# Side-chain replacements in a minibinder against Csm2

The target is the CRISPR system Cms protein Csm2 from Spirosomataceae.

Target sequence: MPAYNRIEFSKGWIESGITDDCIIFAEGFGSHLERNRFTTSQIRNVFGEIKRIQMSGFDKQEAKTDFLLLRPKMAYAAKRAQDKDRQATGAADFEQVMKLAHEAVKARTPNDTVRFKNFCDFIEAILAYHKAAGGRD

Starting binder: MSEDWSAEEFELFAARLRKSARYLDRRIERLERRGGPDSREQAERLKAMRDRAERLARRFEARARELAAQ

A model of the two together, with the target as the first chain:
Amino acid sequence: MPAYNRIEFSKGWIESGITDDCIIFAEGFGSHLERNRFTTSQIRNVFGEIKRIQMSGFDKQEAKTDFLLLRPKMAYAAKRAQDKDRQATGAADFEQVMKLAHEAVKARTPNDTVRFKNFCDFIEAILAYHKAAGGRD
Amino acid sequence: MSEDWSAEEFELFAARLRKSARYLDRRIERLERRGGPDSREQAERLKAMRDRAERLARRFEARARELAAQ
Repeated sequence: MPAYNRIEFSKGWIESGITDDCIIFAEGFGSHLERNRFTTSQIRNVFGEIKRIQMSGFDKQEAKTDFLLLRPKMAYAAKRAQDKDRQATGAADFEQVMKLAHEAVKARTPNDTVRFKNFCDFIEAILAYHKAAGGRD
Repeated sequence: MSEDWSAEEFELFAARLRKSARYLDRRIERLERRGGPDSREQAERLKAMRDRAERLARRFEARARELAAQ
């Protein structure tokens, strides 16, 4: 299980809601991604897809399908990033965590809308801390 | 695609940093109630993290205002 700031990833953050441990994890993971060449452009692409799904409404079957299709898009994006820059190991680390969080949503099962909201909160926390790490200089 | 974030994105991320600071405050309060030198030391480290989150939120809010004025 991936760990950052000595906090292991927990499916509970997606299934039951964001905790203070999740925030500590997200700060460490965002900093790690910045140090390992995960770029704002790569994060923005994933964030844009997630926001599009969120704005169309996750109660709709089309939105749930778009969410399920996000997984191969994330895998392809990580592959492309590493092909462009062999030292961009953050892309693989981001995909690892995203895969676990995505699986925890359990799209097309009861209460998946609540879990999708938690997923968005989790990703947005990571993105905020990634940007913060780049902006400290 | 631009690498610069929009005003709306900076506002969103500032809101997330402020929410993070509120979560950290709750954990800091628990550590201070627990007491002891290890808990106090951890609370001080989390206070630094909370203060940085609030400072960065203010910077992101200012950048959002600058971009919205363009």

All structures here are predicted, and every effect comes from comparing modelled interfaces rather than from measurement.

## L12->R

Replacing L12 in the binder's first helix with arginine leaves predicted affinity about the same. The leucine lies against target F47 and E124. Arginine keeps the F47 contact and forms a salt bridge with E124, but also brings its positive charge near target K51. Attraction and repulsion may cancel, and the starting design remains the reference.

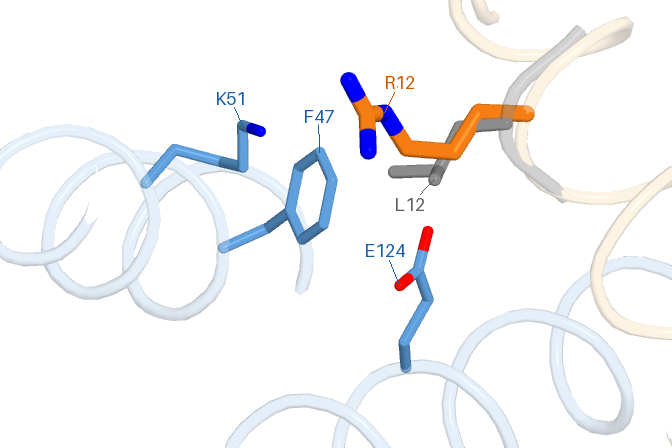
Binder L12->R beside target F47, K51 and E124, with the old side chain in gray, the new one in orange and target residues in blue. In every panel, a dashed line is a polar contact in that particular model; some don't hold up in repeat predictions, and the text doesn't count them.

## L12->V

With L12->V at the same site, the modelled interface is no better or worse. The shorter valine still reaches target F47 but loses E124, which suggests that leucine's contact with that glutamate contributes little. The reference keeps leucine.

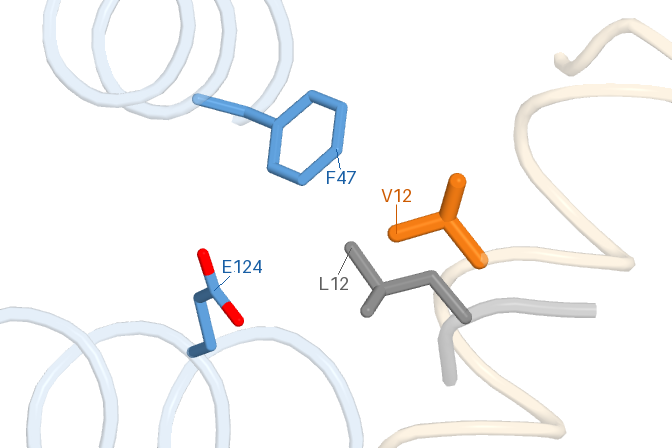
Binder L12->V with target F47 and E124.

## F13->M

One residue further along, F13->M is predicted to make little difference to binding. Phenylalanine covers a hydrophobic patch formed by target F47, L127 and A128. Methionine covers the same patch and also reaches target E124, so a flexible nonpolar chain seems able to stand in for the ring. The replacement is not kept.

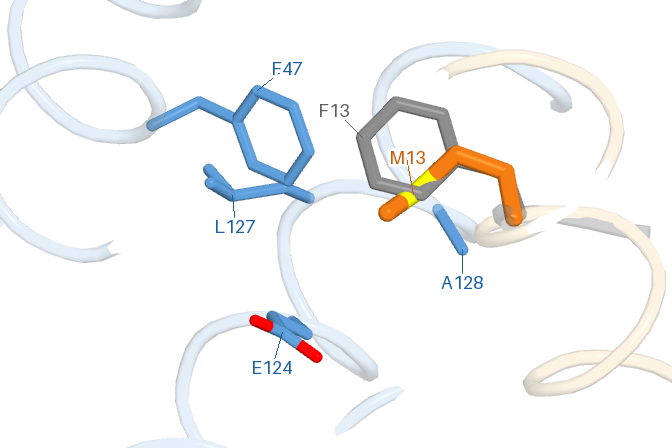
Binder F13->M among target F47, E124, L127 and A128.

## R30->H

Predicted affinity holds steady with R30->H, near the end of the first helix. Arginine's salt bridge to target D20 disappears, and histidine finds no lasting partner. The bridge may be dispensable because binder R27 also pairs with D20. The reference stays as it is.

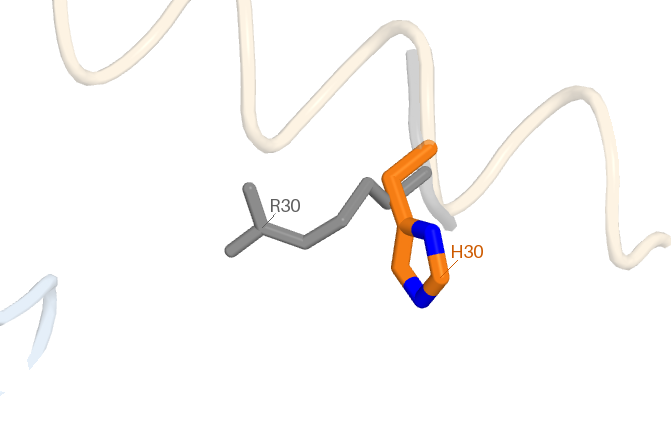
Binder R30->H, with the old binder overlaid on the new pose and no target residue near enough to draw.

## M49->Y

In the binder's second helix, M49->Y increases predicted affinity by a large margin. Methionine rests against target E27, whereas tyrosine spans both I24 and E27. Its broad, rigid ring plausibly covers this stretch of target helix more fully, while its hydroxyl suits a partly polar setting.

Neighbouring contacts shift too and may contribute: binder R52 now lies against target E27, and binder L56 against target Y129. This candidate becomes the reference.

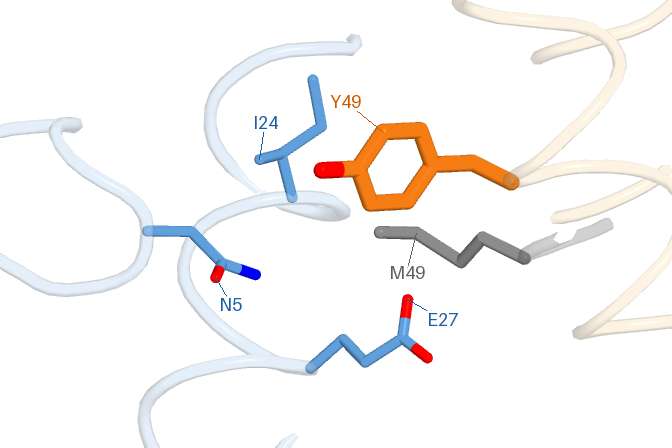
Binder M49->Y next to target N5, I24 and E27.

## S20->L

Midway along the first helix, S20->L has no appreciable effect on predicted binding. Serine meets only target I23, while leucine extends to A125 and Y129, a sensible match for a nonpolar side chain. However, binder R16 loses its salt bridge to target D121, and binder K19 takes that partner while sitting near the like-charged target K117. These shifts might offset the added packing. Serine stays in the reference.

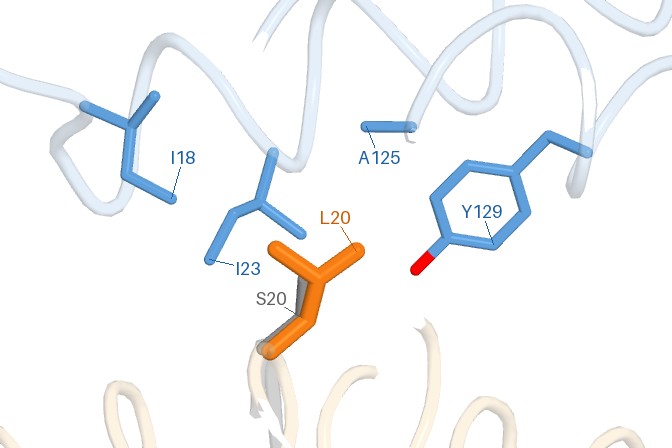
Binder S20->L with target I18, I23, A125 and Y129.

## L56->N

The modelled interface fares about equally well with L56->N in the second helix. Leucine touches target Y129 and A132, and the polar asparagine retains only A132. Reaching Y129 from this position therefore appears optional. The replacement is not carried forward.

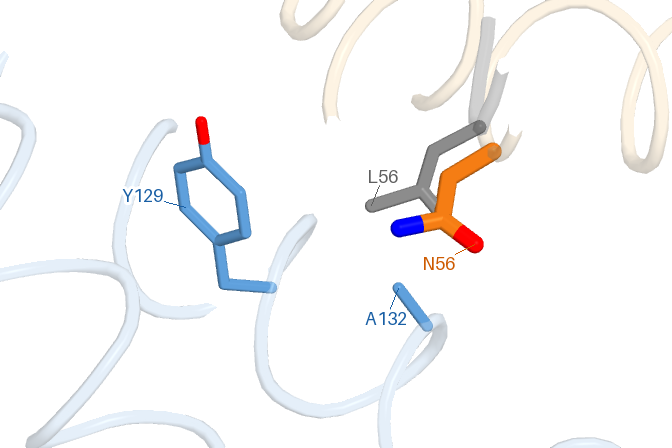
Binder L56->N near target Y129 and A132.

## F60->Q

A turn further along that helix, F60->Q is predicted to impair binding. Phenylalanine sits against target A128, K131 and A132, but glutamine only grazes the last two. Alanine methyl groups and the hydrocarbon stem of a lysine make a largely nonpolar surface, which probably suits a ring better than an amide. The reference retains F60.

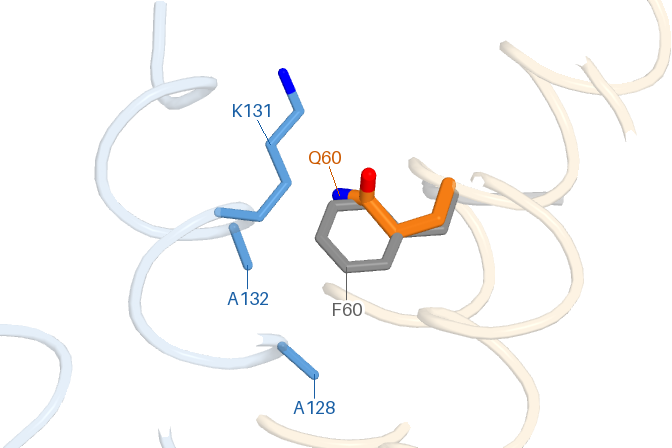
Binder F60->Q facing target A128, K131 and A132.

## Q42->R

The modelled interface improves with Q42->R, early in the second helix. Glutamine hardly reaches target D20, while the longer, positively charged arginine forms salt bridges with both D20 and D21. Charge complementarity with this acidic pair is the likely reason for the gain. The new reference carries R42 together with Y49.

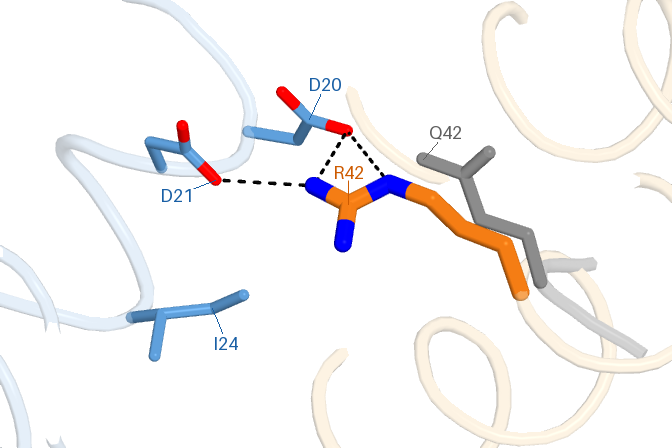
Binder Q42->R alongside target D20, D21 and I24.

## R42->M

Predicted affinity decreases when R42->M is made at that same position. Both salt bridges vanish, methionine makes no stable target contact, and binder R27 no longer lies against target D20. Since neutral glutamine and neutral methionine each fall short of arginine, a long side chain without the charge seems insufficient. R42 stays.

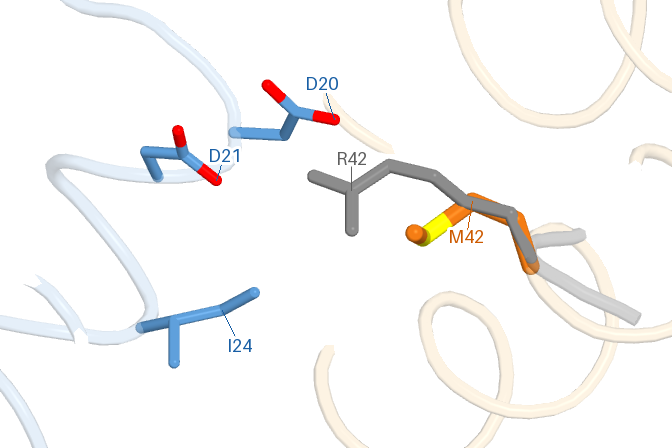
Binder R42->M alongside target D20, D21 and I24.

## E3->D, W5->F and L17->M

This candidate combines E3->D and W5->F in the binder's N-terminal loop with L17->M in the first helix, and predicted affinity is essentially unchanged. Binder D3 settles against target T40 and S41, where glutamate only skims T40 and R44. Binder F5 keeps tryptophan's contacts with target T40, I43 and K131 and adds R44.

Meanwhile, binder M17 keeps target Y129 but loses A128, and binder F13 loses target F47. Gains in the loop may balance losses along the helix, though the individual effects cannot be separated. The reference is unchanged.

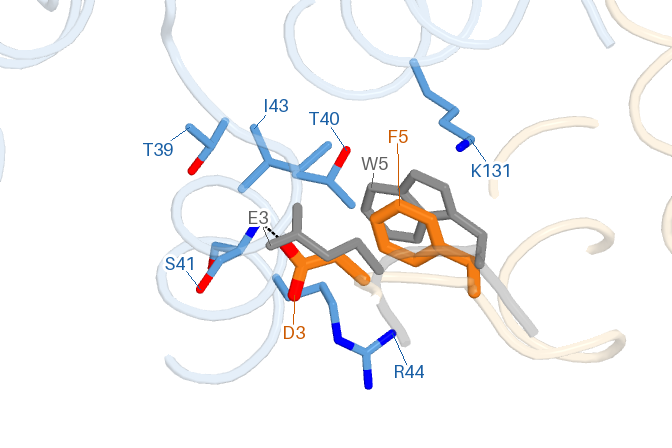
Binder W5->F and E3->D near target T40, S41, I43, R44 and K131.

## E3->D, L12->F and S20->L

Together, E3->D in the loop and L12->F and S20->L in the first helix are predicted to improve binding. Binder position 3 makes only glancing contacts before and after. Binder F12 lies against target F47 and E124, where the reference's leucine meets only F47. Binder L20 again extends from target I23 to A125 and Y129.

Fuller packing along the first helix is a plausible explanation, but no single replacement can take the credit. S20->L alone is neutral in an earlier reference, and the other two are not isolated. All three enter the new reference.

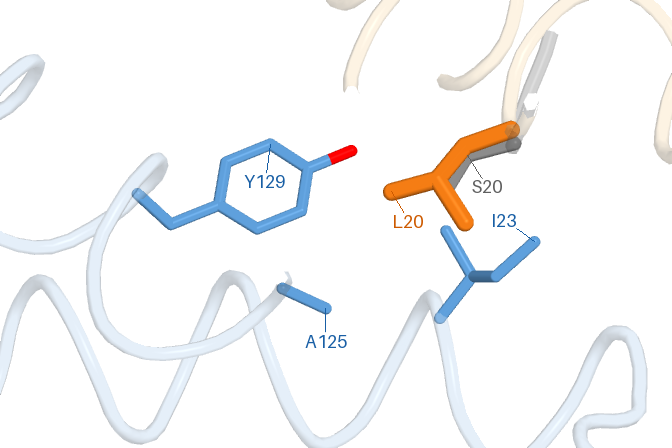
Binder S20->L with target I23, A125 and Y129.

## L17->Y

With L17->Y in the first helix, the modelled interface deteriorates sharply. Leucine fits against target A128 and Y129, and tyrosine keeps both contacts while adding hydrogen bonds to their backbone, so its own contacts do not explain the drop.

Elsewhere, binder Y23 and L24 lose their packing against target D20, although Y23 gains a hydrogen bond to it, and binder F60 loses target A132. The bulky ring may disturb how the helices seat on the target. The reference keeps L17.

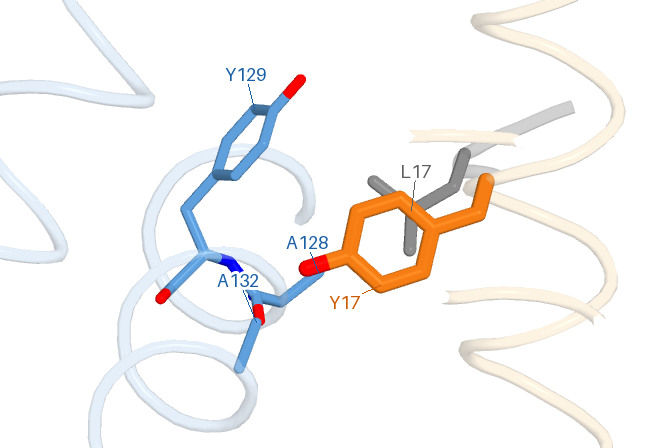
Binder L17->Y against target A128, Y129 and A132.

## K19->L

K19->L, also in the first helix, leaves predicted binding about where it is. Lysine sits near the positively charged target K117. Leucine removes that pairing but makes no lasting contact of its own. The repulsion is probably weak, as it can be between flexible lysines in water, and the replacement is not adopted.

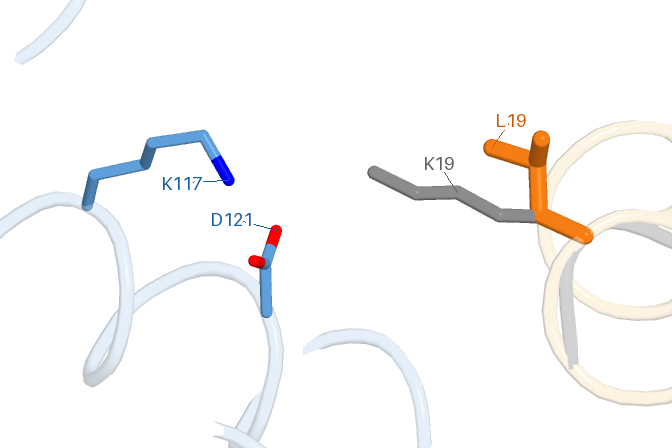
Binder K19->L near target K117 and D121.

## D3->E, L20->S and Y49->M

Restoring the starting residues through D3->E, L20->S and Y49->M makes predicted affinity decrease steeply. Binder loop position 3 remains marginal either way. In the first helix, serine gives up target A125 and Y129 and scarcely meets I23. In the second, methionine contacts target I23 and I24 in place of tyrosine's I24 and E27.

The loss agrees with the large gain from M49->Y alone, but this candidate cannot show how much each reversal costs. None is kept.

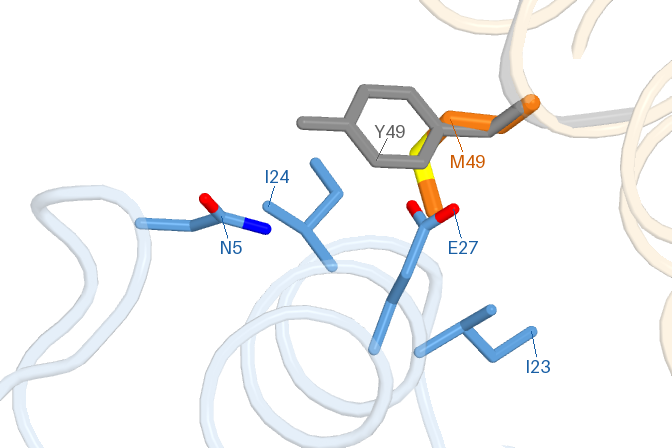
Binder Y49->M with target N5, I23, I24 and E27.

## D3->M

Back in the N-terminal loop, D3->M produces no real change in predicted affinity. Aspartate brushes target T40, S41 and R44, and methionine just as lightly brushes T40 and R44. Tolerance of both an acidic and a nonpolar residue suggests that this position carries little of the interface. The reference keeps D3.

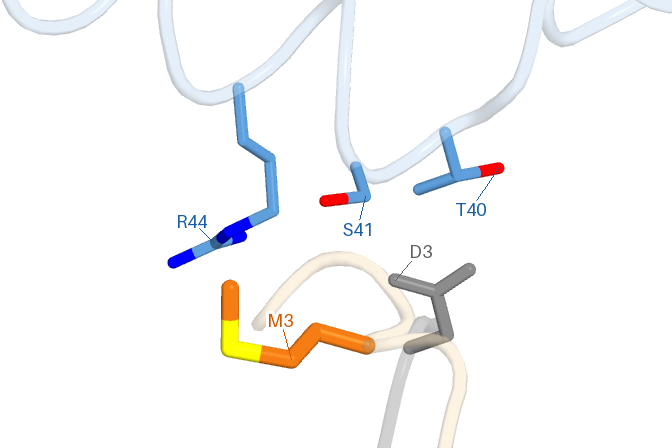
Binder D3->M beside target T40, S41 and R44.

## The final design and what the predictions favor

The best design carries E3->D, L12->F, S20->L, Q42->R and M49->Y. Its interface is confidently modelled, and it is predicted to bind far better than the starting binder.

Final binder: MSDDWSAEEFEFFAARLRKLARYLDRRIERLERRGGPDSRERAERLKAYRDRAERLARRFEARARELAAQ

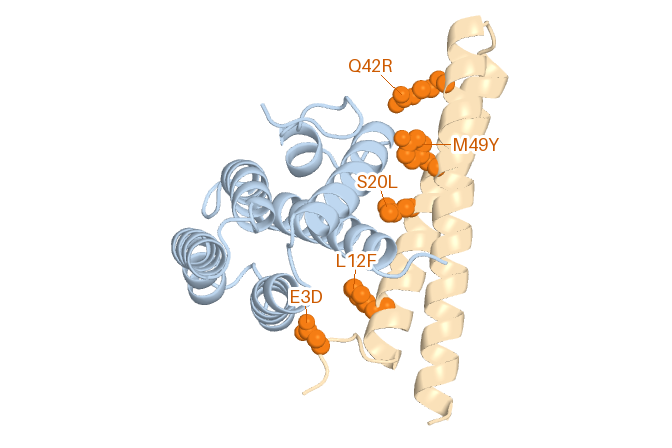
The final complex, with the target in pale blue, the binder in pale orange and side chains that differ from the start as orange spheres.

The predictions favor a nonpolar core with charged partners at its edges. The clearest preferences lie in the binder's second helix: tyrosine at 49 over target I24 and E27, arginine at 42 facing target D20 and D21, and a hydrophobic ring at 60 against target A128, K131 and A132.

In the first helix, they favor a moderately sized nonpolar residue such as leucine at 17, against target A128 and Y129. Position 13 can cover the target's F47 patch with either phenylalanine or methionine. Binder F12 and L20 extend this surface, although their benefit appears only in a combined replacement. Salt bridges from binder E9, R16 and R52 to target R44, E124 and E27, respectively, are present in the final model but untested. Binder positions 3, 19, 30 and 56 tolerate the replacements tried.

The predictions argue against tyrosine at binder position 17, glutamine at 60, an uncharged residue at 42 and a return to methionine at 49.